The target is NusA, a probable transcription termination protein; the sequence used here may be one domain of it.

Target sequence: MTVKLSTDSIRIIALFEKVTNVHAKDCIINDKEIYFVVGKDKVGRAIGKNGSKMKDLRRMLAGRHVKIFAYGDNLEDSVKSMIPNASKVEIKDDSVFVSVPGNEKVSVIGKNGRNINAIREILKRQFDVKKLKLL

The binder is a nanobody, numbered, like the target, sequentially along the chain shown. Starting design: QVQLVESGGGLVQPGGSLRLSCAASGFTIIDYAMYWVRQAPGKGPEWLSHMFEDDDNIKYTDSVKGRFTISRDNAKNTLYLQMNSLKPDDTAVYYCVAVELKNFKPVYWGQGTQVTVSS

Co-folded model of the target and the binder:
């Protein structure tokens, strides 16, 4: 069975790459936010001087906020890049367990769980992770 | 009337090479952002490479950089993907995609061509 690609996703990625000149490995689209996945060494280039490229993108994608997640060299590096305040990352089989200081859990979860759910989807799509648990 | 037709897929051994073609009709590929996208069974779509109207904006995803080369022949209105050093992880359906950024025209998809890398 072949999963059909979304027309919105492709158009949004094409706009991102045209504006930033940075390849987006992936794109997650929520009601209020669009998340782009880029190499950790390309994040500054994608944001632009004083955030100029991000401002242009947000203008072109009116009604949605734009966020960038960095990916690293492997699963653990990518998790640490997406959750920089993690004190510990444990990988067991197809599951990832992340320890975060209690006062920082809310920021990792995000409003209505948007941030943690985007991270779960990225890890599923990129690394075939079945479970992400925030300890 | 608009059509993208991929060809060149098939069964190949690890380390082998294939050249995919995407013949376009009903529009001129130089006016479009052209993409190669692949999808392995049970996985999400993976954006591999794109080629915009100018050569300065050619990008590759890390997993194929150095092994795959995107190119085009404007006279034949055809996009290509040269795939070298193929690995079992490259097994997927490969799609050609055309996006016009200047207008709100439809995104055009080919039907895909299967690439299988196996001993």
């Amino acid at each position: 069975m072949t999963v059909k690609l979304s027309t919105d996703s492709i158009r949004i990625i094409a706009l991102f790459e045209k504006v930033t000149n940075v390849h987006a490995k992936d794109c997650i689209i929520n009601d209020k936010e669009i998340y782009f996945v880029v190499g950790k060494d390309k994040v500054g280039r994608a944001i632009g001087k004083n955030g100029s490229k991000m401002k242009d993108l947000r203008r072109m994608l009116a009604g949605r906020h734009v966020k960038i997640f960095a990916y690293g060299d492997n699963l653990e590096d990518s998790v640490k890049s997406m959750i920089p305040n993690a004190s510990k990352v444990e990988i067991k089989d197809d599951s990832v367990f992340v320890s975060v200081p209690g006062n920082e859990k809310v920021s990792v979860i995000g409003k209505n769980g948007r941030n943690i759910n985007a991270i779960r989807e990225i890890l599923k799509r990129q690394f075939d992770v079945k479970k992400l648990k925030l300890l | 009337q608009v059509q993208l037709v991929e060809s060149g897929g098939g069964l190949v051994q690890p380390g082998g090479s294939l050249r995919l073609s995407c013949a376009a009709s009903g529009f001129t590929i130089i006016d479009y952002a052209m993409y190669w996208v692949r999808q392995a069974p049970g996985k999400g779509p993976e954006w591999l490479s794109h080629m915009f109207e100018d050569d300065d904006n050619i990008k590759y995803t890390d997993s194929v950089k150095g092994r795959f080369t995107i190119s085009r022949d404007n006279a034949k209105n055809t996009l290509y993907l040269q795939m070298n050093s193929l690995k079992p992880d490259d097994t997927a359906v490969y799609y050609c995609v055309a996006v016009e950024l200047k207008n709100f025209k439809p995104v055009y998809w080919g039907q895909g061509t299967q690439v299988t890398v196996s001993s």

Everything below is computed, not measured: a structure prediction model supplies the poses, and its own confidence in the interface is used to infer what each sequence change does.

Trial 1 is F52Y, a replacement in the nanobody's CDR2 loop. It is less likely to bind, by the model. In the baseline, the binder's Phe52 packs against the target's Glu17 and Lys18. With Tyr52 the model settles on no placement it trusts, so there are no new contacts to read. The ring is kept and a hydroxyl is added, so the extra polar group may be poorly accommodated here. The baseline keeps Phe52.

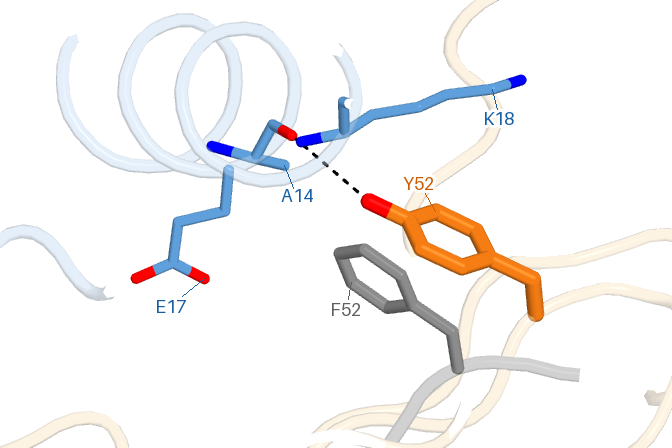
F52Y in close-up, with the old side chain gray, the new one orange and the target's Ala14, Glu17 and Lys18 blue. Dashes in these pictures mark polar contacts in a single prediction; the discussion ignores those that don't recur across predictions.

Trial 2 is Y35K, in CDR1. This replacement is predicted to be harmful. The binder's Tyr35 packs on the target's Ala14 and Glu17 and also hydrogen-bonds to Glu17. Lysine could in principle attract the acidic Glu17, yet the model finds no reliable position for it. A likely reason is that a charged side chain is a poor match for the small, nonpolar Ala14. Tyr35 stays in the baseline.

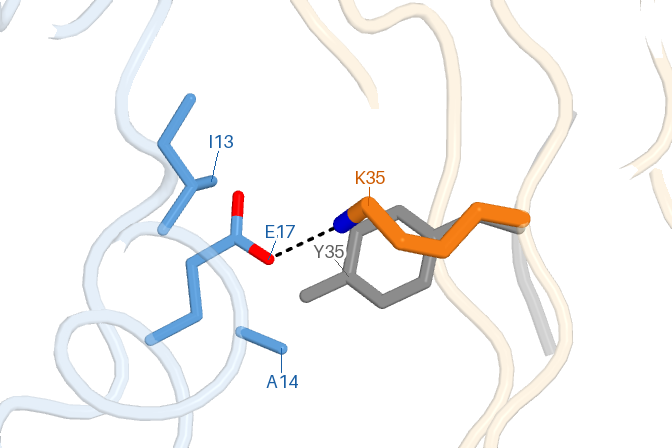
Y35K in close-up, with the target's Ile13, Ala14 and Glu17.

Trial 3 is V97P, in CDR3. The design is more likely to bind, by the model, and becomes the new baseline. The contact at the site itself hardly changes: Val97 packs on the target's Ile10, and so does Pro97. The gains lie nearby, where the binder's Tyr35 now also packs on the target's Ile13 and the binder's Val99 on Arg11. Proline is nonpolar like valine but more rigid, so it may steady the loop while keeping the greasy contact.

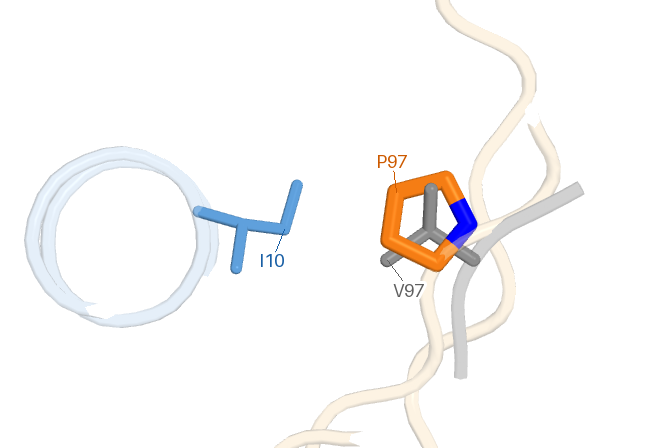
V97P in close-up, with the target's Ile10.

Trial 4 returns to F52Y, now with Pro97 in place. The result is far less likely to bind, by the model. Phe52 still packs on the target's Glu17 and Lys18 in the baseline, and Tyr52 again has no dependable placement. Pro97 evidently does not make the added hydroxyl any easier to accept. The baseline is unchanged.

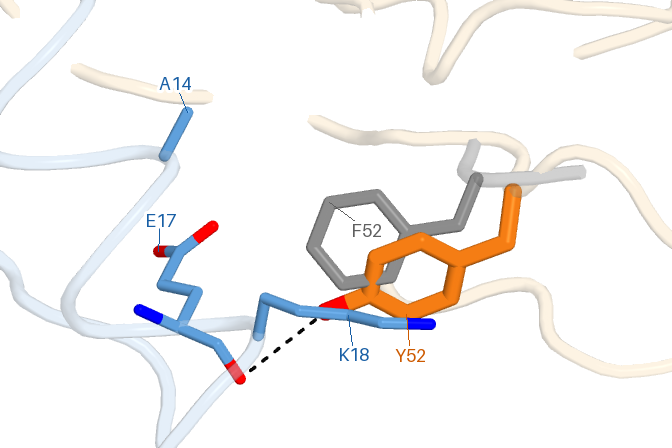
F52Y in the Pro97 background, with the target's Ala14, Glu17 and Lys18.

Trial 5 is I30S, in CDR1. It is predicted to be harmless, about level with the baseline, and is not carried forward. Neither Ile30 nor Ser30 holds a steady contact with the target, which probably explains why swapping a greasy side chain for a small polar one matters so little. Elsewhere in the binder, Phe104 loses its packing on the target's Arg11, Ala14 and Lys18, while Leu101 gains packing on Ala14.

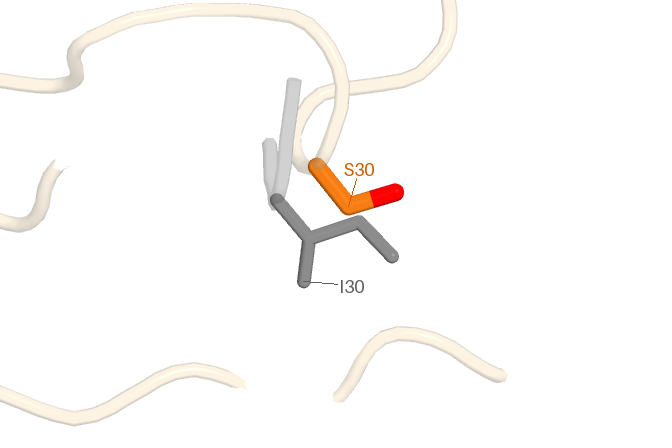
I30S in close-up, where no target residue is close enough to be drawn.

Trial 6 makes two replacements together: Y35N in CDR1 and V107A in CDR3. The pair is far less likely to bind, by the model. In the baseline, Tyr35 packs on the target's Ile10, Ile13, Ala14 and Glu17 and hydrogen-bonds to Glu17, while Val107 packs on the target's Thr7, Ile10 and Arg11. Neither new side chain is placed with confidence. Both are smaller than what they replace, so lost packing is a plausible cause, but the trial cannot say which change does the damage. Tyr35 and Val107 remain.

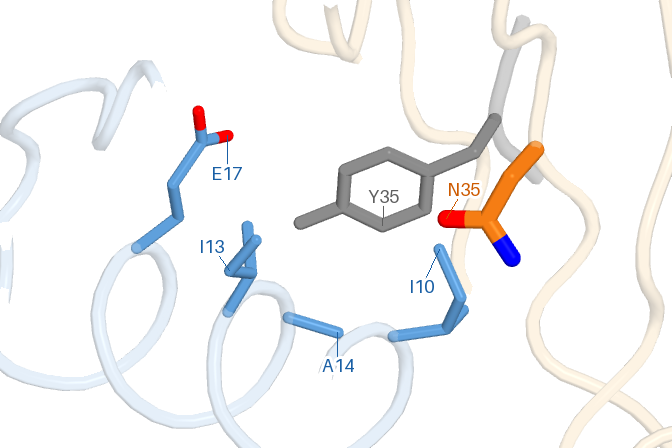
Y35N in close-up, with the target's Ile10, Ile13, Ala14 and Glu17.

Trial 7 is F52L, back in CDR2. It is predicted to be strongly harmful. Phe52's packing on the target's Glu17 and Lys18 gives way to a Leu52 that the model cannot place reliably. Leucine is greasy but has no aromatic ring, which suggests that nonpolar character alone is not enough at this position. The baseline keeps Phe52.

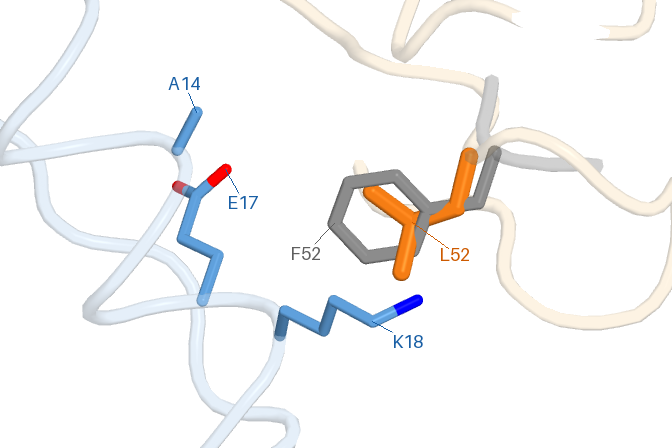
F52L in close-up, with the target's Ala14, Glu17 and Lys18.

Trial 8 is N57R, also in CDR2. By the model it is neither more nor less likely to bind, so the baseline stands. Asn57 only grazes the target's Asn21, whereas the longer Arg57 packs on it. Around it the contacts are reshuffled: the target's Lys18 trades its salt bridge with the binder's Glu53 for ones with Asp54 and Asp55, and the binder's Phe104 loses packing on the target's Ala14 and Leu15. The gains and losses may simply offset each other.

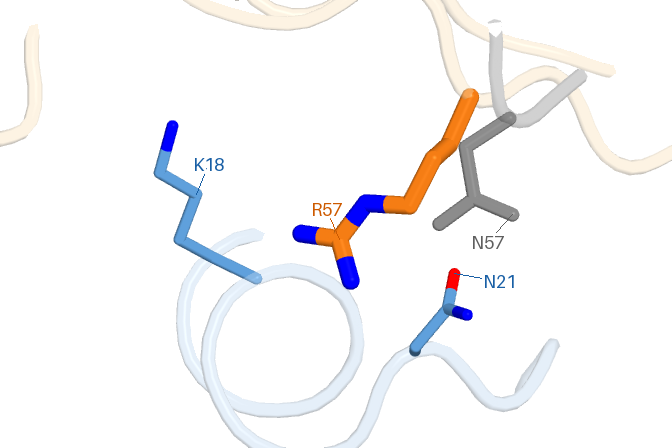
N57R in close-up, with the target's Lys18 and Asn21.

Trial 9 is Y35W, in CDR1. The design becomes far less likely to bind, by the model. Tyr35's packing on the target's Ile10, Ile13, Ala14 and Glu17, and its hydrogen bond to Glu17, are replaced by nothing the model will commit to. Tryptophan is aromatic too, but larger, so the likeliest problem is bulk. Tyr35 stays.

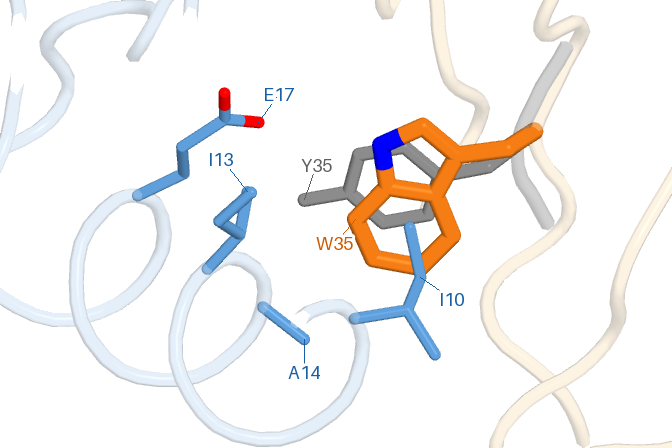
Y35W in close-up, with the target's Ile10, Ile13, Ala14 and Glu17.

Trial 10 combines Y35F in CDR1 with F52L in CDR2. Together they are predicted to be very harmful. The baseline's Tyr35 contacts with the target's Ile10, Ile13, Ala14 and Glu17, and its Phe52 contacts with Glu17 and Lys18, have no trustworthy counterpart in the new model. F52L alone does similar harm in trial 7, so it may account for this result, and Phe35 on its own remains unjudged. Neither replacement is kept.

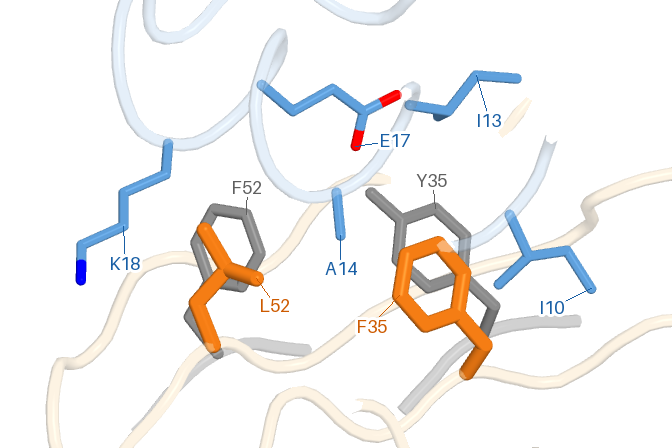
Y35F and F52L in close-up, with the target's Ile10, Ile13, Ala14, Glu17 and Lys18.

Trial 11 is F104Q, in CDR3. It is predicted to be harmless, with no real change from the baseline, which is kept. Phe104 packs on the target's Arg11, Ala14, Leu15 and Lys18, while the polar Gln104 has only a marginal contact with Arg11. The binder's Pro97 also loses its packing on the target's Ile10. Against that, the backbone of the binder's Lys105 hydrogen-bonds to the target's Arg11, Asp54 forms a salt bridge with Lys18, and Leu101 packs on Ala14. These new contacts may compensate for the lost aromatic packing.

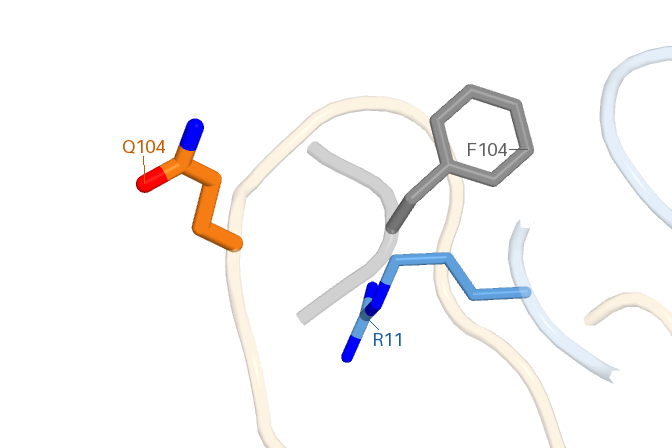
F104Q in close-up, with the old binder laid onto the new pose and the target's Arg11 drawn.

Trial 12 is Y35L, in CDR1. This one is more likely to bind, by the model, and it becomes the baseline. On contacts alone that is surprising: Tyr35 packs on the target's Ile10, Ile13, Ala14 and Glu17 and hydrogen-bonds to Glu17, whereas Leu35 packs on Ala14 only. Elsewhere, the binder's Asp62 gains a hydrogen bond to the target's Tyr71. Leucine is uncharged, nonpolar and less bulky than tryptophan, which may suit the surface around Ala14 better than the other side chains tried.

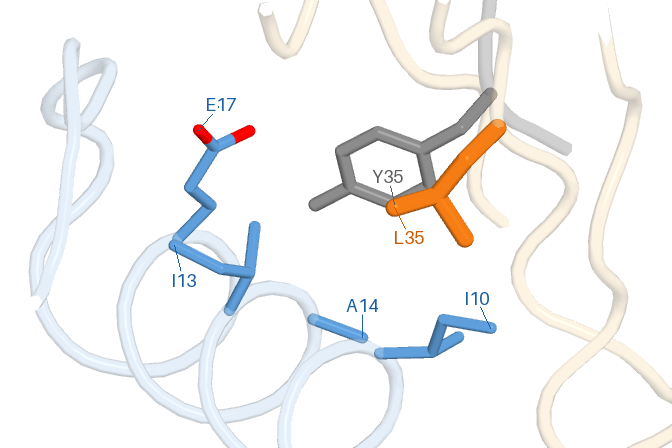
Y35L in close-up, with the target's Ile10, Ile13, Ala14 and Glu17.

Trial 13 tries F52Y once more, now alongside Leu35 and Pro97. It is still less likely to bind than the baseline, by the model. This time Tyr52 does have a clear placement: its side chain hydrogen-bonds to the backbone of the target's Ala14 and Lys18, and it packs on Lys18. Phe52's packing on Glu17 is missing, and that loss may outweigh the new polar contacts. Phe52 remains in the baseline.

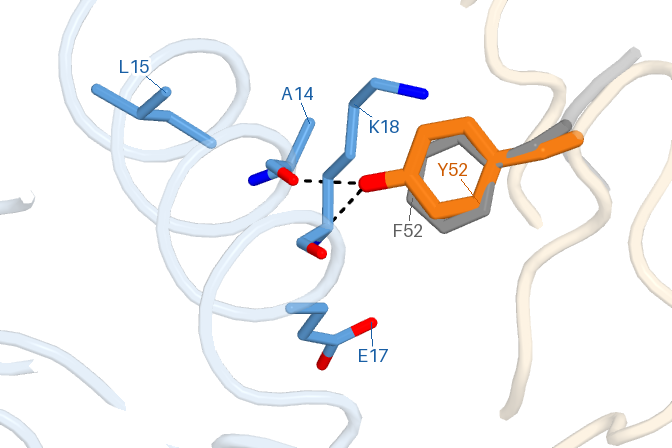
F52Y in the Leu35 and Pro97 background, with the target's Ala14, Leu15, Glu17 and Lys18.

Trial 14 pairs F52Y in CDR2 with P106R in CDR3. The combination is far more likely to bind, by the model, and both replacements enter the baseline. Tyr52 now packs on the target's Ala14, Glu17 and Lys18 and hydrogen-bonds to the backbone of Ala14, so it combines ring packing with a use for its hydroxyl. Position 106 has no steady target contact as proline or as arginine. Nearby, the binder's Lys59 gains a hydrogen bond to the target's Asn21, Gln39 one to the backbone of Val3, and His50 packs on His23, while Thr61 loses its contacts with His23. Since F52Y alone falls short in trial 13, the gain depends on Arg106 being present, but P106R is not tested alone and the contacts do not show how it helps.

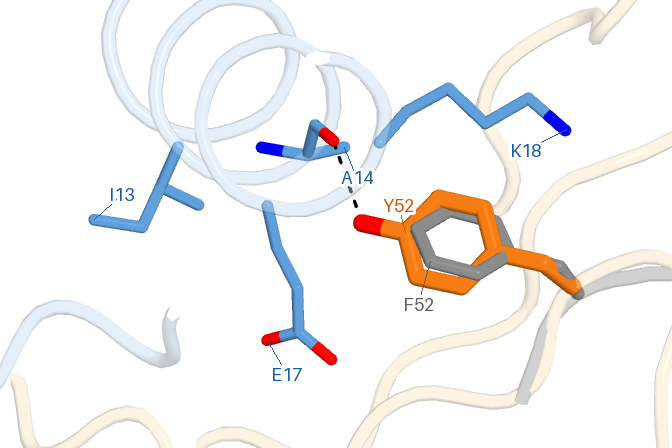
F52Y from the F52Y and P106R pair, with the target's Ile13, Ala14, Glu17 and Lys18.

Trial 15 is D55E, in CDR2. It is predicted to be harmless and leaves the baseline as it is. Neither Asp55 nor Glu55 makes a steady contact with the target. The replacement keeps the negative charge and only lengthens the side chain, so a neutral result is unsurprising.

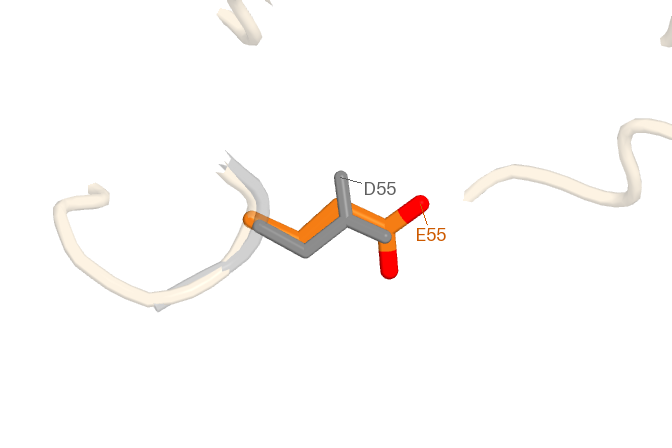
D55E in close-up, where no target residue is close enough to be drawn.

Trial 16 is K59S, at the end of CDR2. The change is predicted to be severely harmful, and Lys59 is retained. Lys59 hydrogen-bonds to the target's Asn21 and packs on Asn21 and His23; Ser59 has only a slight contact with His23. Other binder contacts go as well: His50 with His23, Tyr52 with Ala14, and Asn57 with Asn21. Thr61 gains packing on His23. Serine is probably too short to replace what lysine's long side chain provides.

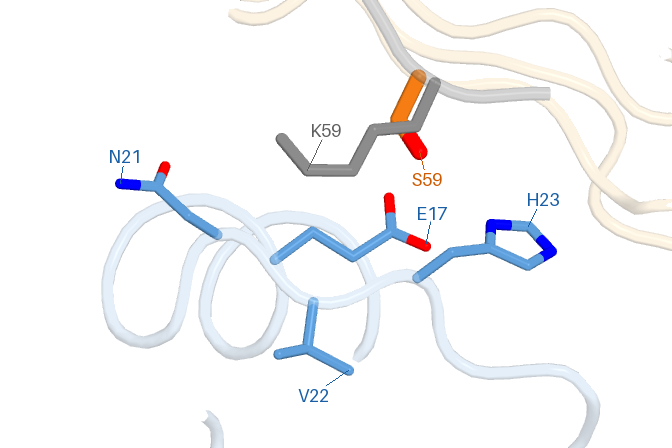
K59S in close-up, with the target's Glu17, Asn21, Val22 and His23.

The best design overall is therefore the one from trial 14, which carries V97P, Y35L, F52Y and P106R and is far more likely to bind than the starting design, by the model.

Final design: QVQLVESGGGLVQPGGSLRLSCAASGFTIIDYAMLWVRQAPGKGPEWLSHMYEDDDNIKYTDSVKGRFTISRDNAKNTLYLQMNSLKPDDTAVYYCPAVELKNFKRVYWGQGTQVTVSS

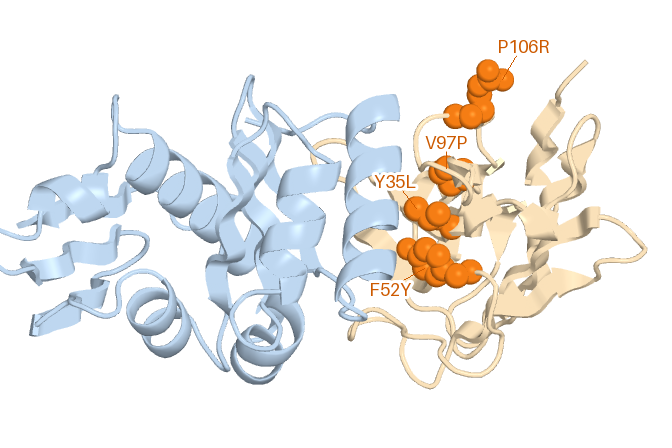
The whole final complex, with the target pale blue, the binder pale orange and the side chains that differ from the start shown as orange spheres.

What the predictions favor is a binder that lies against the target's helical residues from Ile10 to Lys18 and also reaches the loop at Asn21 and His23. Position 35 faces Ala14 and does best with leucine; lysine and tryptophan are predicted to be harmful there, asparagine fails in company with V107A, and phenylalanine is not tested alone. Position 52 wants an aromatic ring over Glu17 and Lys18. Phenylalanine serves in the earlier backgrounds, tyrosine is favored only together with Arg106, and leucine is best avoided. Position 97 favors a compact, nonpolar proline against Ile10. Position 59 needs a long side chain that can both pack on and hydrogen-bond to Asn21, as lysine does, and shortening it to serine is costly.

Lys18 is a natural partner for acidic residues in CDR2; Glu53 holds it in the final model, though Asp54 and Asp55 can take over. Positions 30, 55, 57 and 104 tolerate the single replacements tried, which makes them freer places for change, at least in the backgrounds tested. In the framework, Trp47 and Trp109 pack on Leu5 and Ile10 in the final model, but neither is varied here, so their importance is only suggested by their contacts. The broader lesson is that the number of contacts is a poor guide by itself: Leu35 touches less than Tyr35 yet is predicted to do better, and the same F52Y replacement shifts from harmful to part of a large predicted gain when its surroundings change.